Client: Which surface of the target does the binder cover?

Consultant: The target is shikimate kinase from Verrucomicrobiae. The binder, a nanobody, covers several helices and loops that mix hydrophobic and charged side chains. All structures and binding outcomes here are computed, not measured.

Client: The target sequence is: MAQATAAENASDTPPNQGRRRNLVLIGFMGTGKSSVGRRVAESLGFQFVDTDQMVIKYAGKSIAQIFADEGEERFRELETEALRRCTLADGQVIATGGGIVTQPRNHGLLQLAGHVVWLTAKPDTVLDRVSRNHDRPLLQTDDPLATIRDLYASRVELYRACAAEEIDTTNLSLEETAHGLSESARIALG

The starting nanobody, numbered sequentially rather than by an antibody scheme, is: EVQLVESGGGLVQAGGSLRLSCAASGFLFDTIDMTWYRQAPGKEREWVAAIYGSGRTKYADSVKGRFTISRDNSKNTVYLQMNSLKPEDTAVYYCNVKRLPSDFLIKDYWGQGTQVTVSS

Predicted starting complex, target first:
Amino acid sequence: MAQATAAENASDTPPNQGRRRNLVLIGFMGTGKSSVGRRVAESLGFQFVDTDQMVIKYAGKSIAQIFADEGEERFRELETEALRRCTLADGQVIATGGGIVTQPRNHGLLQLAGHVVWLTAKPDTVLDRVSRNHDRPLLQTDDPLATIRDLYASRVELYRACAAEEIDTTNLSLEETAHGLSESARIALG
Amino acid sequence: EVQLVESGGGLVQAGGSLRLSCAASGFLFDTIDMTWYRQAPGKEREWVAAIYGSGRTKYADSVKGRFTISRDNSKNTVYLQMNSLKPEDTAVYYCNVKRLPSDFLIKDYWGQGTQVTVSS
Repeated sequence: MAQATAAENASDTPPNQGRRRNLVLIGFMGTGKSSVGRRVAESLGFQFVDTDQMVIKYAGKSIAQIFADEGEERFRELETEALRRCTLADGQVIATGGGIVTQPRNHGLLQLAGHVVWLTAKPDTVLDRVSRNHDRPLLQTDDPLATIRDLYASRVELYRACAAEEIDTTNLSLEETAHGLSESARIALG
Repeated sequence: EVQLVESGGGLVQAGGSLRLSCAASGFLFDTIDMTWYRQAPGKEREWVAAIYGSGRTKYADSVKGRFTISRDNSKNTVYLQMNSLKPEDTAVYYCNVKRLPSDFLIKDYWGQGTQVTVSS
């Protein structure tokens, strides 16, 4: 009897030709990309990286200051460069900014970077999670829930198009999400 | 670069009507709302009406029933239909687009404004 392994039984998994052995997390704010990503990186023995933090590090200033000094287009250029650098290594869990999918030039880079997983949650859950931090600009809008719904609607098809896999975190704890994502990554990156 | 151009202001008799337009261009992903504000001489700028991506609208109490905000997504243009105008509606009217381009920042964009003058 031929020995079946988890990687062998993933015969529907695309060949890993030309892409890196990384886990890439996309999704709207409040879906746990950074917190889940750190836990998954620890579980896999991978390095955790965050494209927004890479931008901050390389620019030597906050994203808000980049916008003030140099404008949004400059931030998007730096974001694309951070993502491109992620395509140069393996063994990473890469958390991305919520708007990274709005730039078509990033779509191919996301595919090259690794296995792309969309972390999603219902807008009510996003609002609840964001509210716990108290300093998110979203909470300064007239109607934060409506704002989340509108922004989510504008991005949802872009997330779906870029993702190989979707995980709805609405009813999952951090630990449950990290566990499930770790198992998915072991199968996909096998 | 987001750019906003208001038009449609002018002089009108009390009880009359005007329709303002705000044409928006540039990168408009992650738009929270498009909003009309106004500022009368010697007063602080005040909120008038907003329209959200969903099409939901909100109005200041002082203009409810008289003003209607709407948008034409094919033209990236927002309108403010102002009926039953009163002298106290006299102001420079500004279009604003509010965006959330990152988790860390709300960015406001303003037009240069259009003057509305209501004579008695």

The best design so far serves as the parent. The first mutant has F to Y at position 27, Y to R at 52, P to V at 101 and F to Y at 104. What happens?

Consultant: Originally these touch target E72, D142, F67/R76 and D52/I63, respectively. Predicted affinity rises, making this the parent. Binder R52 forms salt bridges with target D142 and D150, and binder Y27 hydrogen-bonds to target T102 and Q103. Charge pairing plausibly helps, though no mutation is isolated.

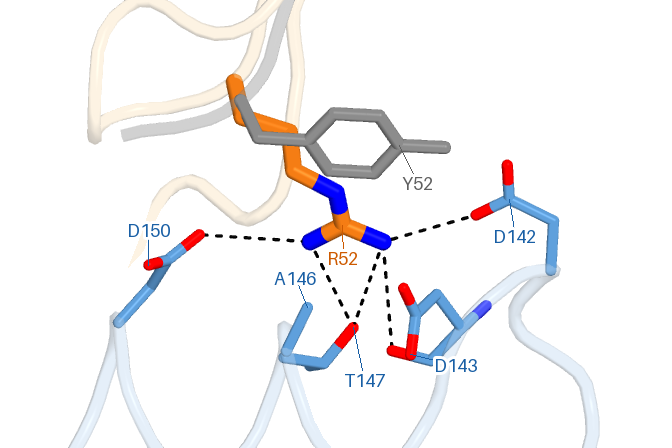
Y to R at position 52 near target D142 and D150, with the old side chain gray, the new orange and the target blue. In every panel, a dashed line is a polar contact in that particular model; some don't hold up in repeat predictions, and the text doesn't count them.

Client: What about G to F at position 53, L to I at 100, D to Y at 103 and I to V at 106?

Consultant: Position 53 grazes target D150, 100 contacts M29/L151, 103 contacts M29/G98, and 106 rests on P137. Predicted affinity falls sharply. No reliable binding arrangement emerges, so the cause is unclear.

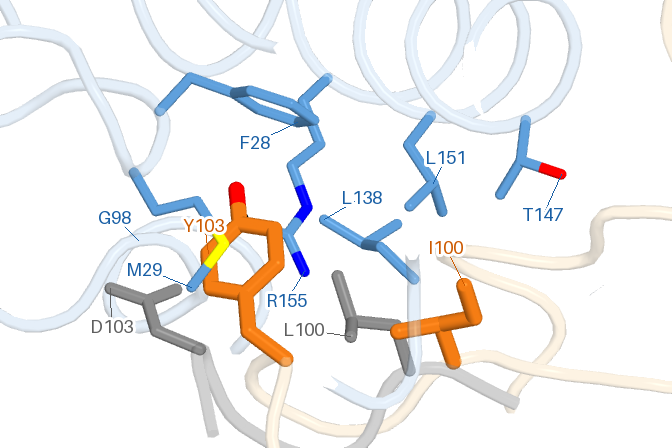
D to Y at position 103 and L to I at 100, near target M29, G98 and L151.

Client: And L to I at position 105?

Consultant: This CDR3 leucine lies against target A64 and F67. Predicted affinity holds steady, and the parent stays. Isoleucine keeps both contacts and adds target I63, suggesting that either shape suits this hydrophobic patch.

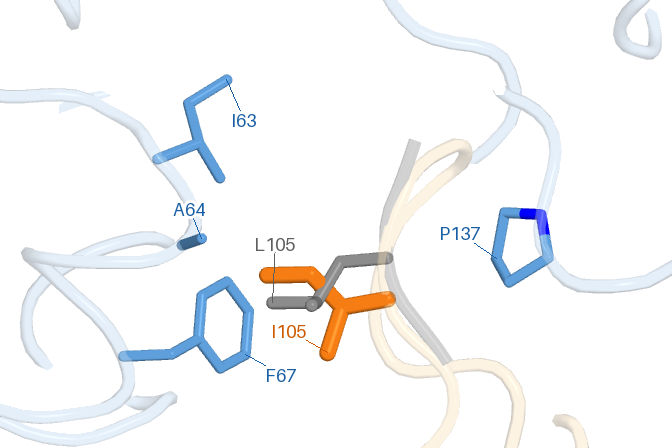
L to I at position 105, near target I63, A64 and F67.

Client: K to L at position 58?

Consultant: This CDR2 lysine pairs with target D142. The mutation is predicted to weaken binding. Leucine finds no lasting partner, so the lost salt bridge is the likely cost.

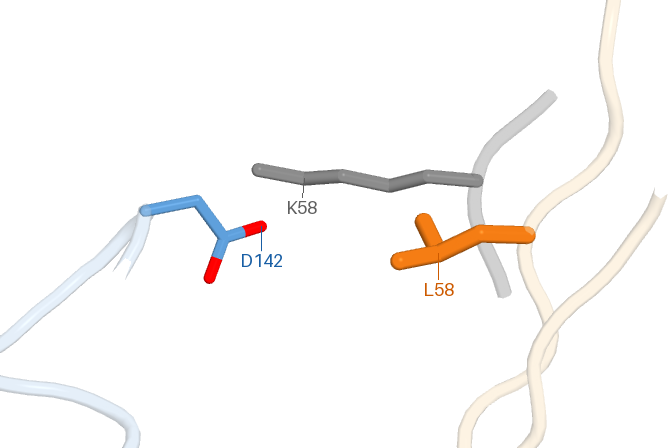
K to L at position 58, near target D142.

Client: Suppose we combine F to Y at position 29, R to Y at 52, S to Y at 54 and K to Y at 98?

Consultant: Position 29 contacts target T102/S154/L158, 52 bridges D142 and D150, 54 brushes D150, and 98 has no stable partner. The mutant underperforms badly in silico, with no trustworthy placement. Losing the arginine's charge may contribute.

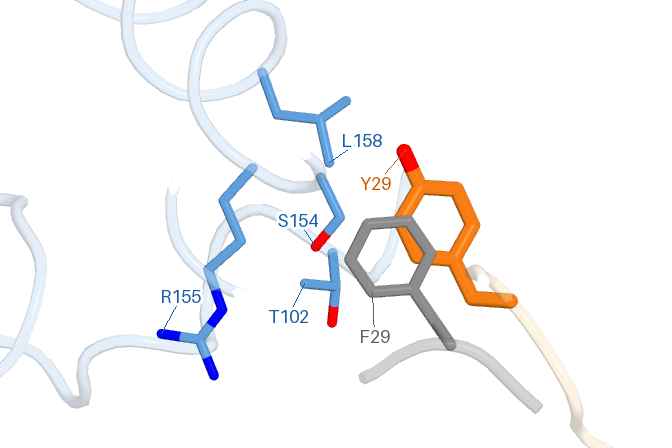
F to Y at position 29, overlaid on the parent's pose near target T102, S154 and L158.

Client: How about I to L at position 32, R to K at 52, R to N at 99 and V to W at 101?

Consultant: These meet target T147, D142/D150, E72 and F67/R76, respectively. Predicted affinity falls steeply, leaving the docking uncertain. Asparagine cannot form a salt bridge and tryptophan may crowd its site, but the effects are inseparable.

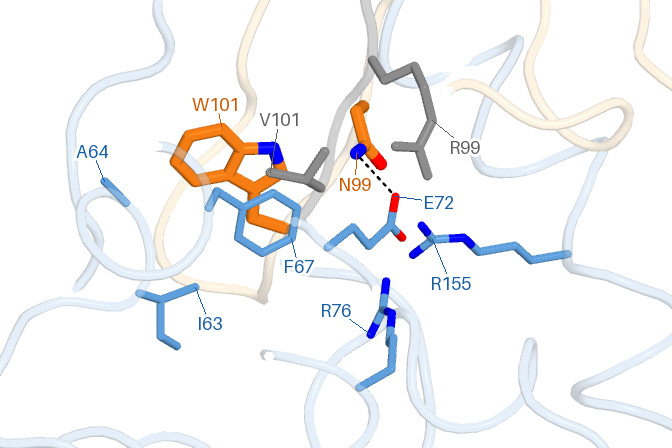
V to W at position 101 and R to N at 99, near target F67, E72 and R76.

Client: R to W at position 52, R to K at 56, S to R at 102 and L to Y at 105?

Consultant: Position 52 holds the target's two aspartates, 56 has no consistent contact, 102 skims I63/F75, and 105 covers A64/F67. The set is predicted to weaken binding greatly, and no clear pose remains. Every replacement of binder R52 has fared poorly, though always alongside other mutations.

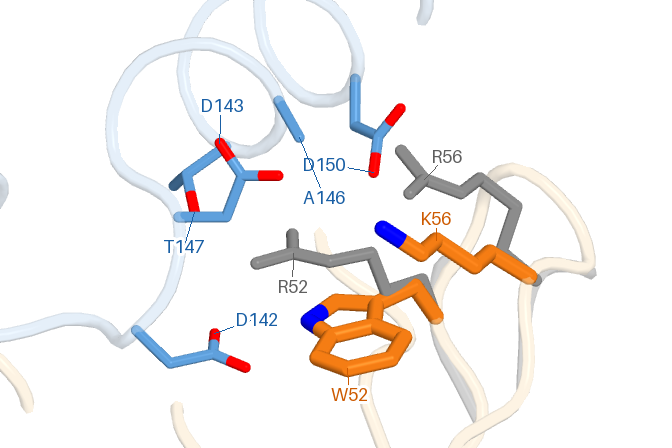
R to W at position 52 and R to K at 56, overlaid on the parent's pose near target D142 and D150.

Client: What of F to Y at position 29, V to P at 101 and Y to F at 104?

Consultant: The parent residues touch target T102/S154/L158, F67/R76 and, lightly, D52/P137. This mutant underperforms in silico. Proline keeps valine's contacts, but binder Y29 retains only target T102, and binder Y27 loses its hydrogen bonds. A poorer CDR1 fit is one possibility.

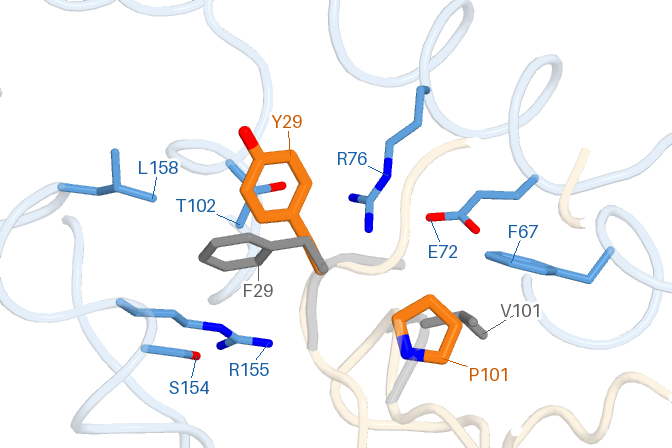
V to P at position 101 and F to Y at 29, near target F67, R76 and T102.

Client: I to L at position 32, I to Y at 106 and Y to L at 109?

Consultant: The isoleucines sit against target T147 and P137, and the tyrosine hydrogen-bonds to target E72. Predicted affinity falls a long way, without a dependable complex. Those packing sites may be sensitive to shape.

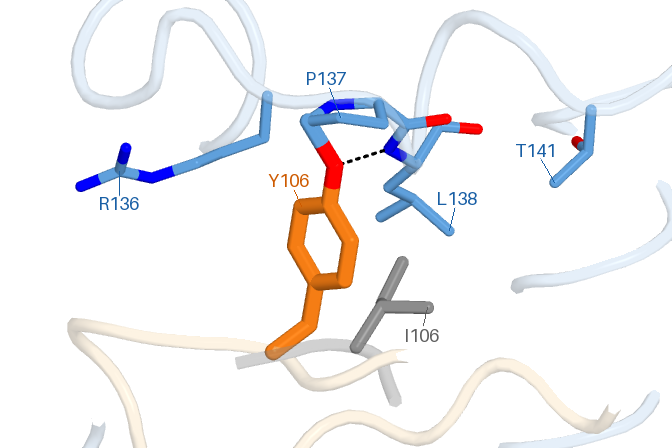
I to Y at position 106, near target R136, P137 and L138.

Client: Consider F to M at position 29, D to S at 30, R to H at 99 and L to Y at 105.

Consultant: Position 29 contacts target T102/S154/L158, 30 and 99 form salt bridges with R155 and E72, and 105 covers A64/F67. The mutant underperforms heavily in silico. Its placement is unresolved, so no particular mutation can be blamed.

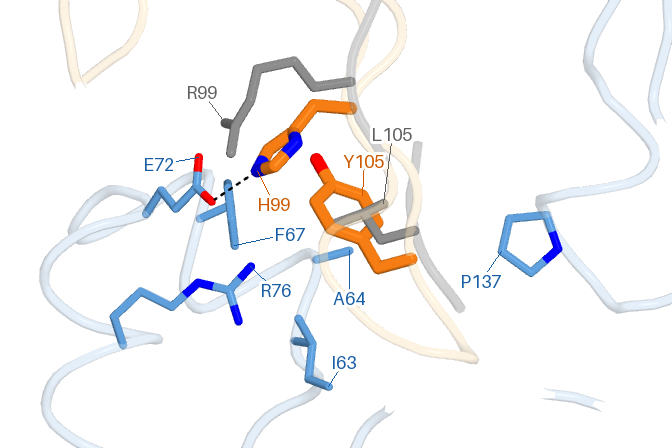
L to Y at position 105 and R to H at 99, near target A64, F67 and E72.

Client: G to E at position 53, S to H at 102 and L to F at 105?

Consultant: The first two graze target D150 and I63/F75, while the leucine covers A64/F67. Predicted affinity falls. Histidine gains a hydrogen bond to target D52, but phenylalanine loses target F67. Glutamate beside the target's acidic D150 may also be unfavorable.

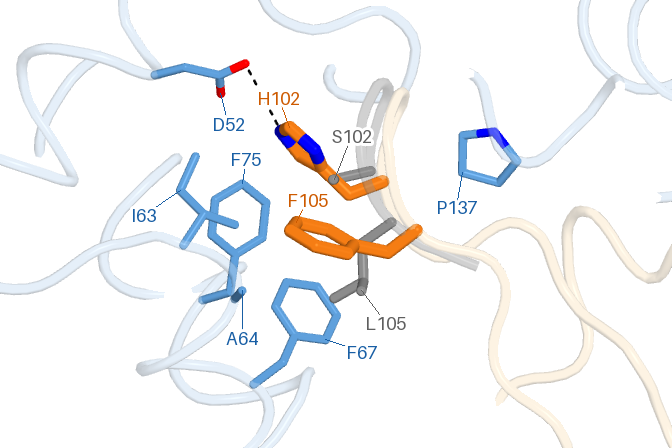
L to F at position 105 and S to H at 102, near target D52, A64 and F67.

Client: And F to L at position 29, S to T at 102 and L to F at 105?

Consultant: These start on target T102/S154/L158, the edge of I63/F75, and A64/F67. Together they are predicted to weaken binding. Leucine keeps only target T102, threonine meets F67/F75, and phenylalanine preserves both contacts. The contacts offer no clear explanation, though every mutant with an aromatic at 105 has underperformed.

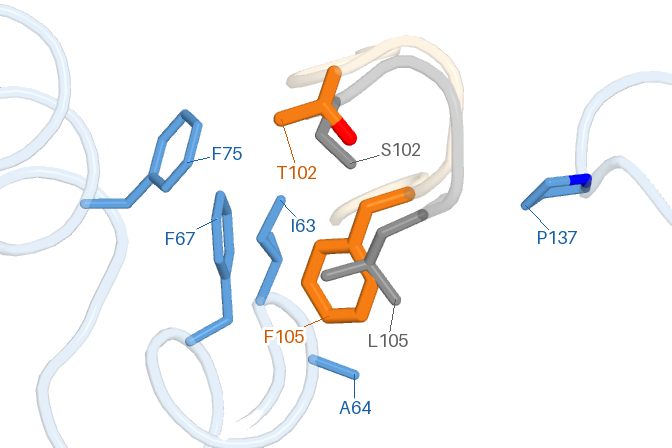
L to F at position 105 and S to T at 102, near target A64, F67 and F75.

Client: I to T at position 32, R to K at 99 and Y to L at 104?

Consultant: Isoleucine contacts target T147, arginine pairs with E72, and tyrosine brushes D52/P137. Predicted affinity falls drastically, and no convincing pose forms. Threonine is less hydrophobic and lysine has less reach, either of which could matter.

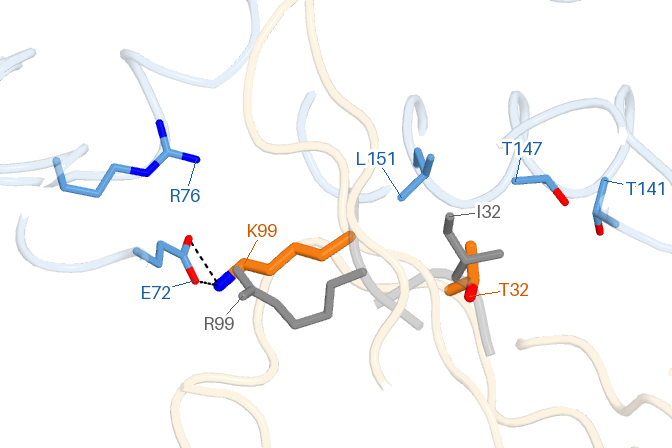
I to T at position 32 and R to K at 99, near target E72 and T147.

Client: D to R at position 30, S to G at 102 and I to T at 106?

Consultant: Aspartate pairs with target R155, serine skims I63/F75, and isoleucine rests on P137. In silico, the mutant underperforms severely, with no settled arrangement. Repulsion between the new arginine and target R155 is one possible cause.

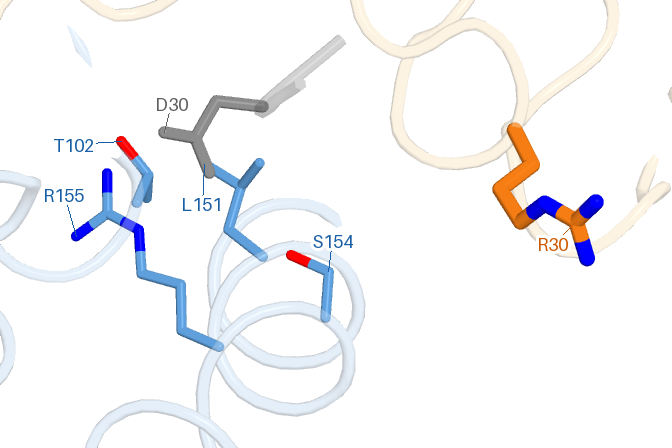
D to R at position 30, overlaid on the parent's pose near target R155.

Client: What about T to I at position 31?

Consultant: This CDR1 threonine only grazes target L151. Predicted affinity rises, and the mutant becomes the parent. Isoleucine makes equally little contact, while binder Y27 trades its hydrogen bonds for packing against target E72 and R76. The benefit may be indirect, through loop shape.

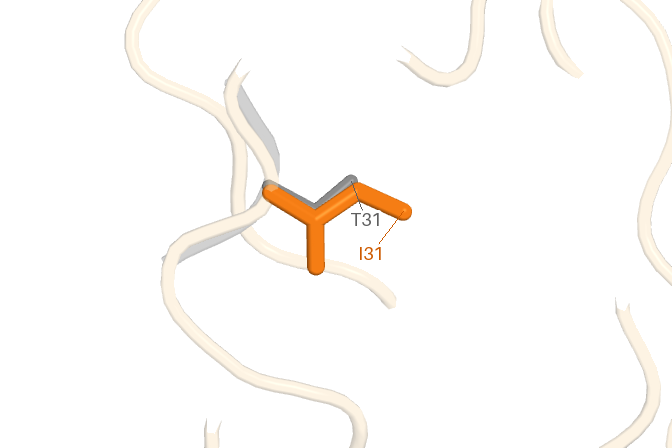
T to I at position 31, with no target residue close enough to draw.

Client: F to T at position 29, D to S at 30 and Y to S at 109?

Consultant: Phenylalanine now contacts target R76/T102/Q103, aspartate pairs with R155, and tyrosine hydrogen-bonds to E72. The combination is predicted to strengthen binding and is carried forward. Threonine keeps target T102, serine 30 hydrogen-bonds to target R155, and serine 109 has no regular partner. These reduced contacts do not explain the gain.

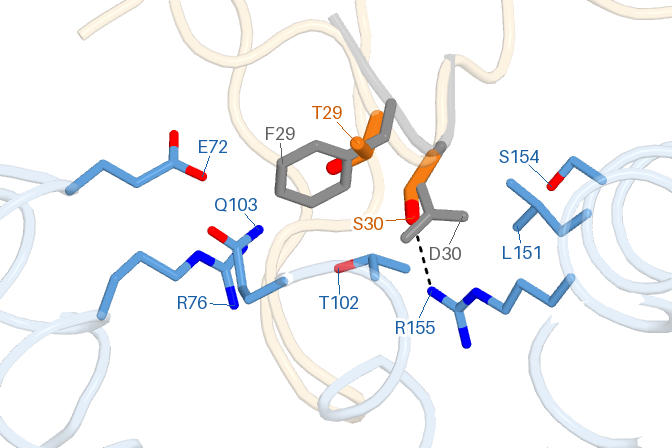
D to S at position 30 and F to T at 29, near target T102 and R155.

Client: Y to L at position 104?

Consultant: In this parent, the tyrosine lies against target R136. Predicted affinity is essentially unchanged, so the parent stays. Leucine only brushes target I63, R136 and P137, suggesting that the ring contributes little.

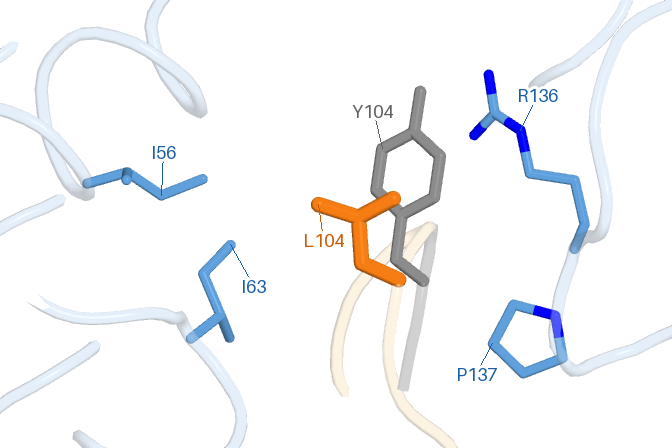
Y to L at position 104, near target I63, R136 and P137.

Client: Which design is best overall?

Consultant: The one carrying Y27, T29, S30, I31, R52, V101, Y104 and S109. It far outperforms the start in silico, with a confidently modelled interface: EVQLVESGGGLVQAGGSLRLSCAASGYLTSIIDMTWYRQAPGKEREWVAAIRGSGRTKYADSVKGRFTISRDNSKNTVYLQMNSLKPEDTAVYYCNVKRLVSDYLIKDSWGQGTQVTVSS

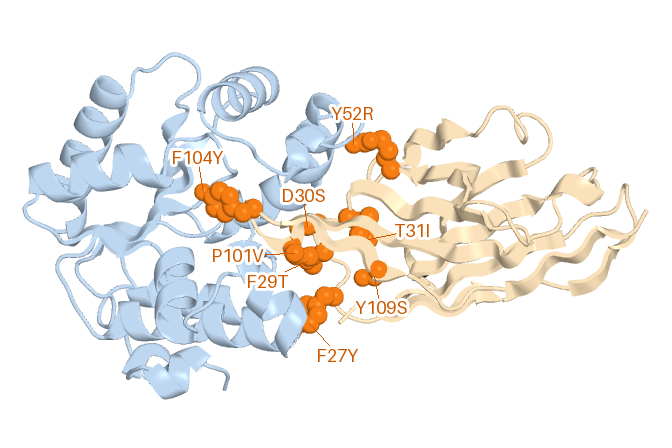
The final complex, with the target pale blue, the binder pale orange and side chains differing from the start as orange spheres.

Client: So what does this target want from a binder?

Consultant: The predictions favor positive charge facing its acidic residues: binder R52 at D142/D150, K58 at D142 and R99 at E72. Only position 58 is tested alone. They also favor aliphatic side chains: binder I32 at T147/L151, L100 at M29/L151, V101 at F67, leucine or isoleucine 105 at A64/F67, and I106 at P137.

In CDR1, the favored combination is tyrosine at 27, small polar residues at 29 and 30, and isoleucine at 31. Position 104 accepts tyrosine or leucine. The predictions argue against removing the charge at 58 and, less certainly because mutations come in groups, against aromatics at 105, arginine at 30, or replacing binder I32, R52, R99 or I106.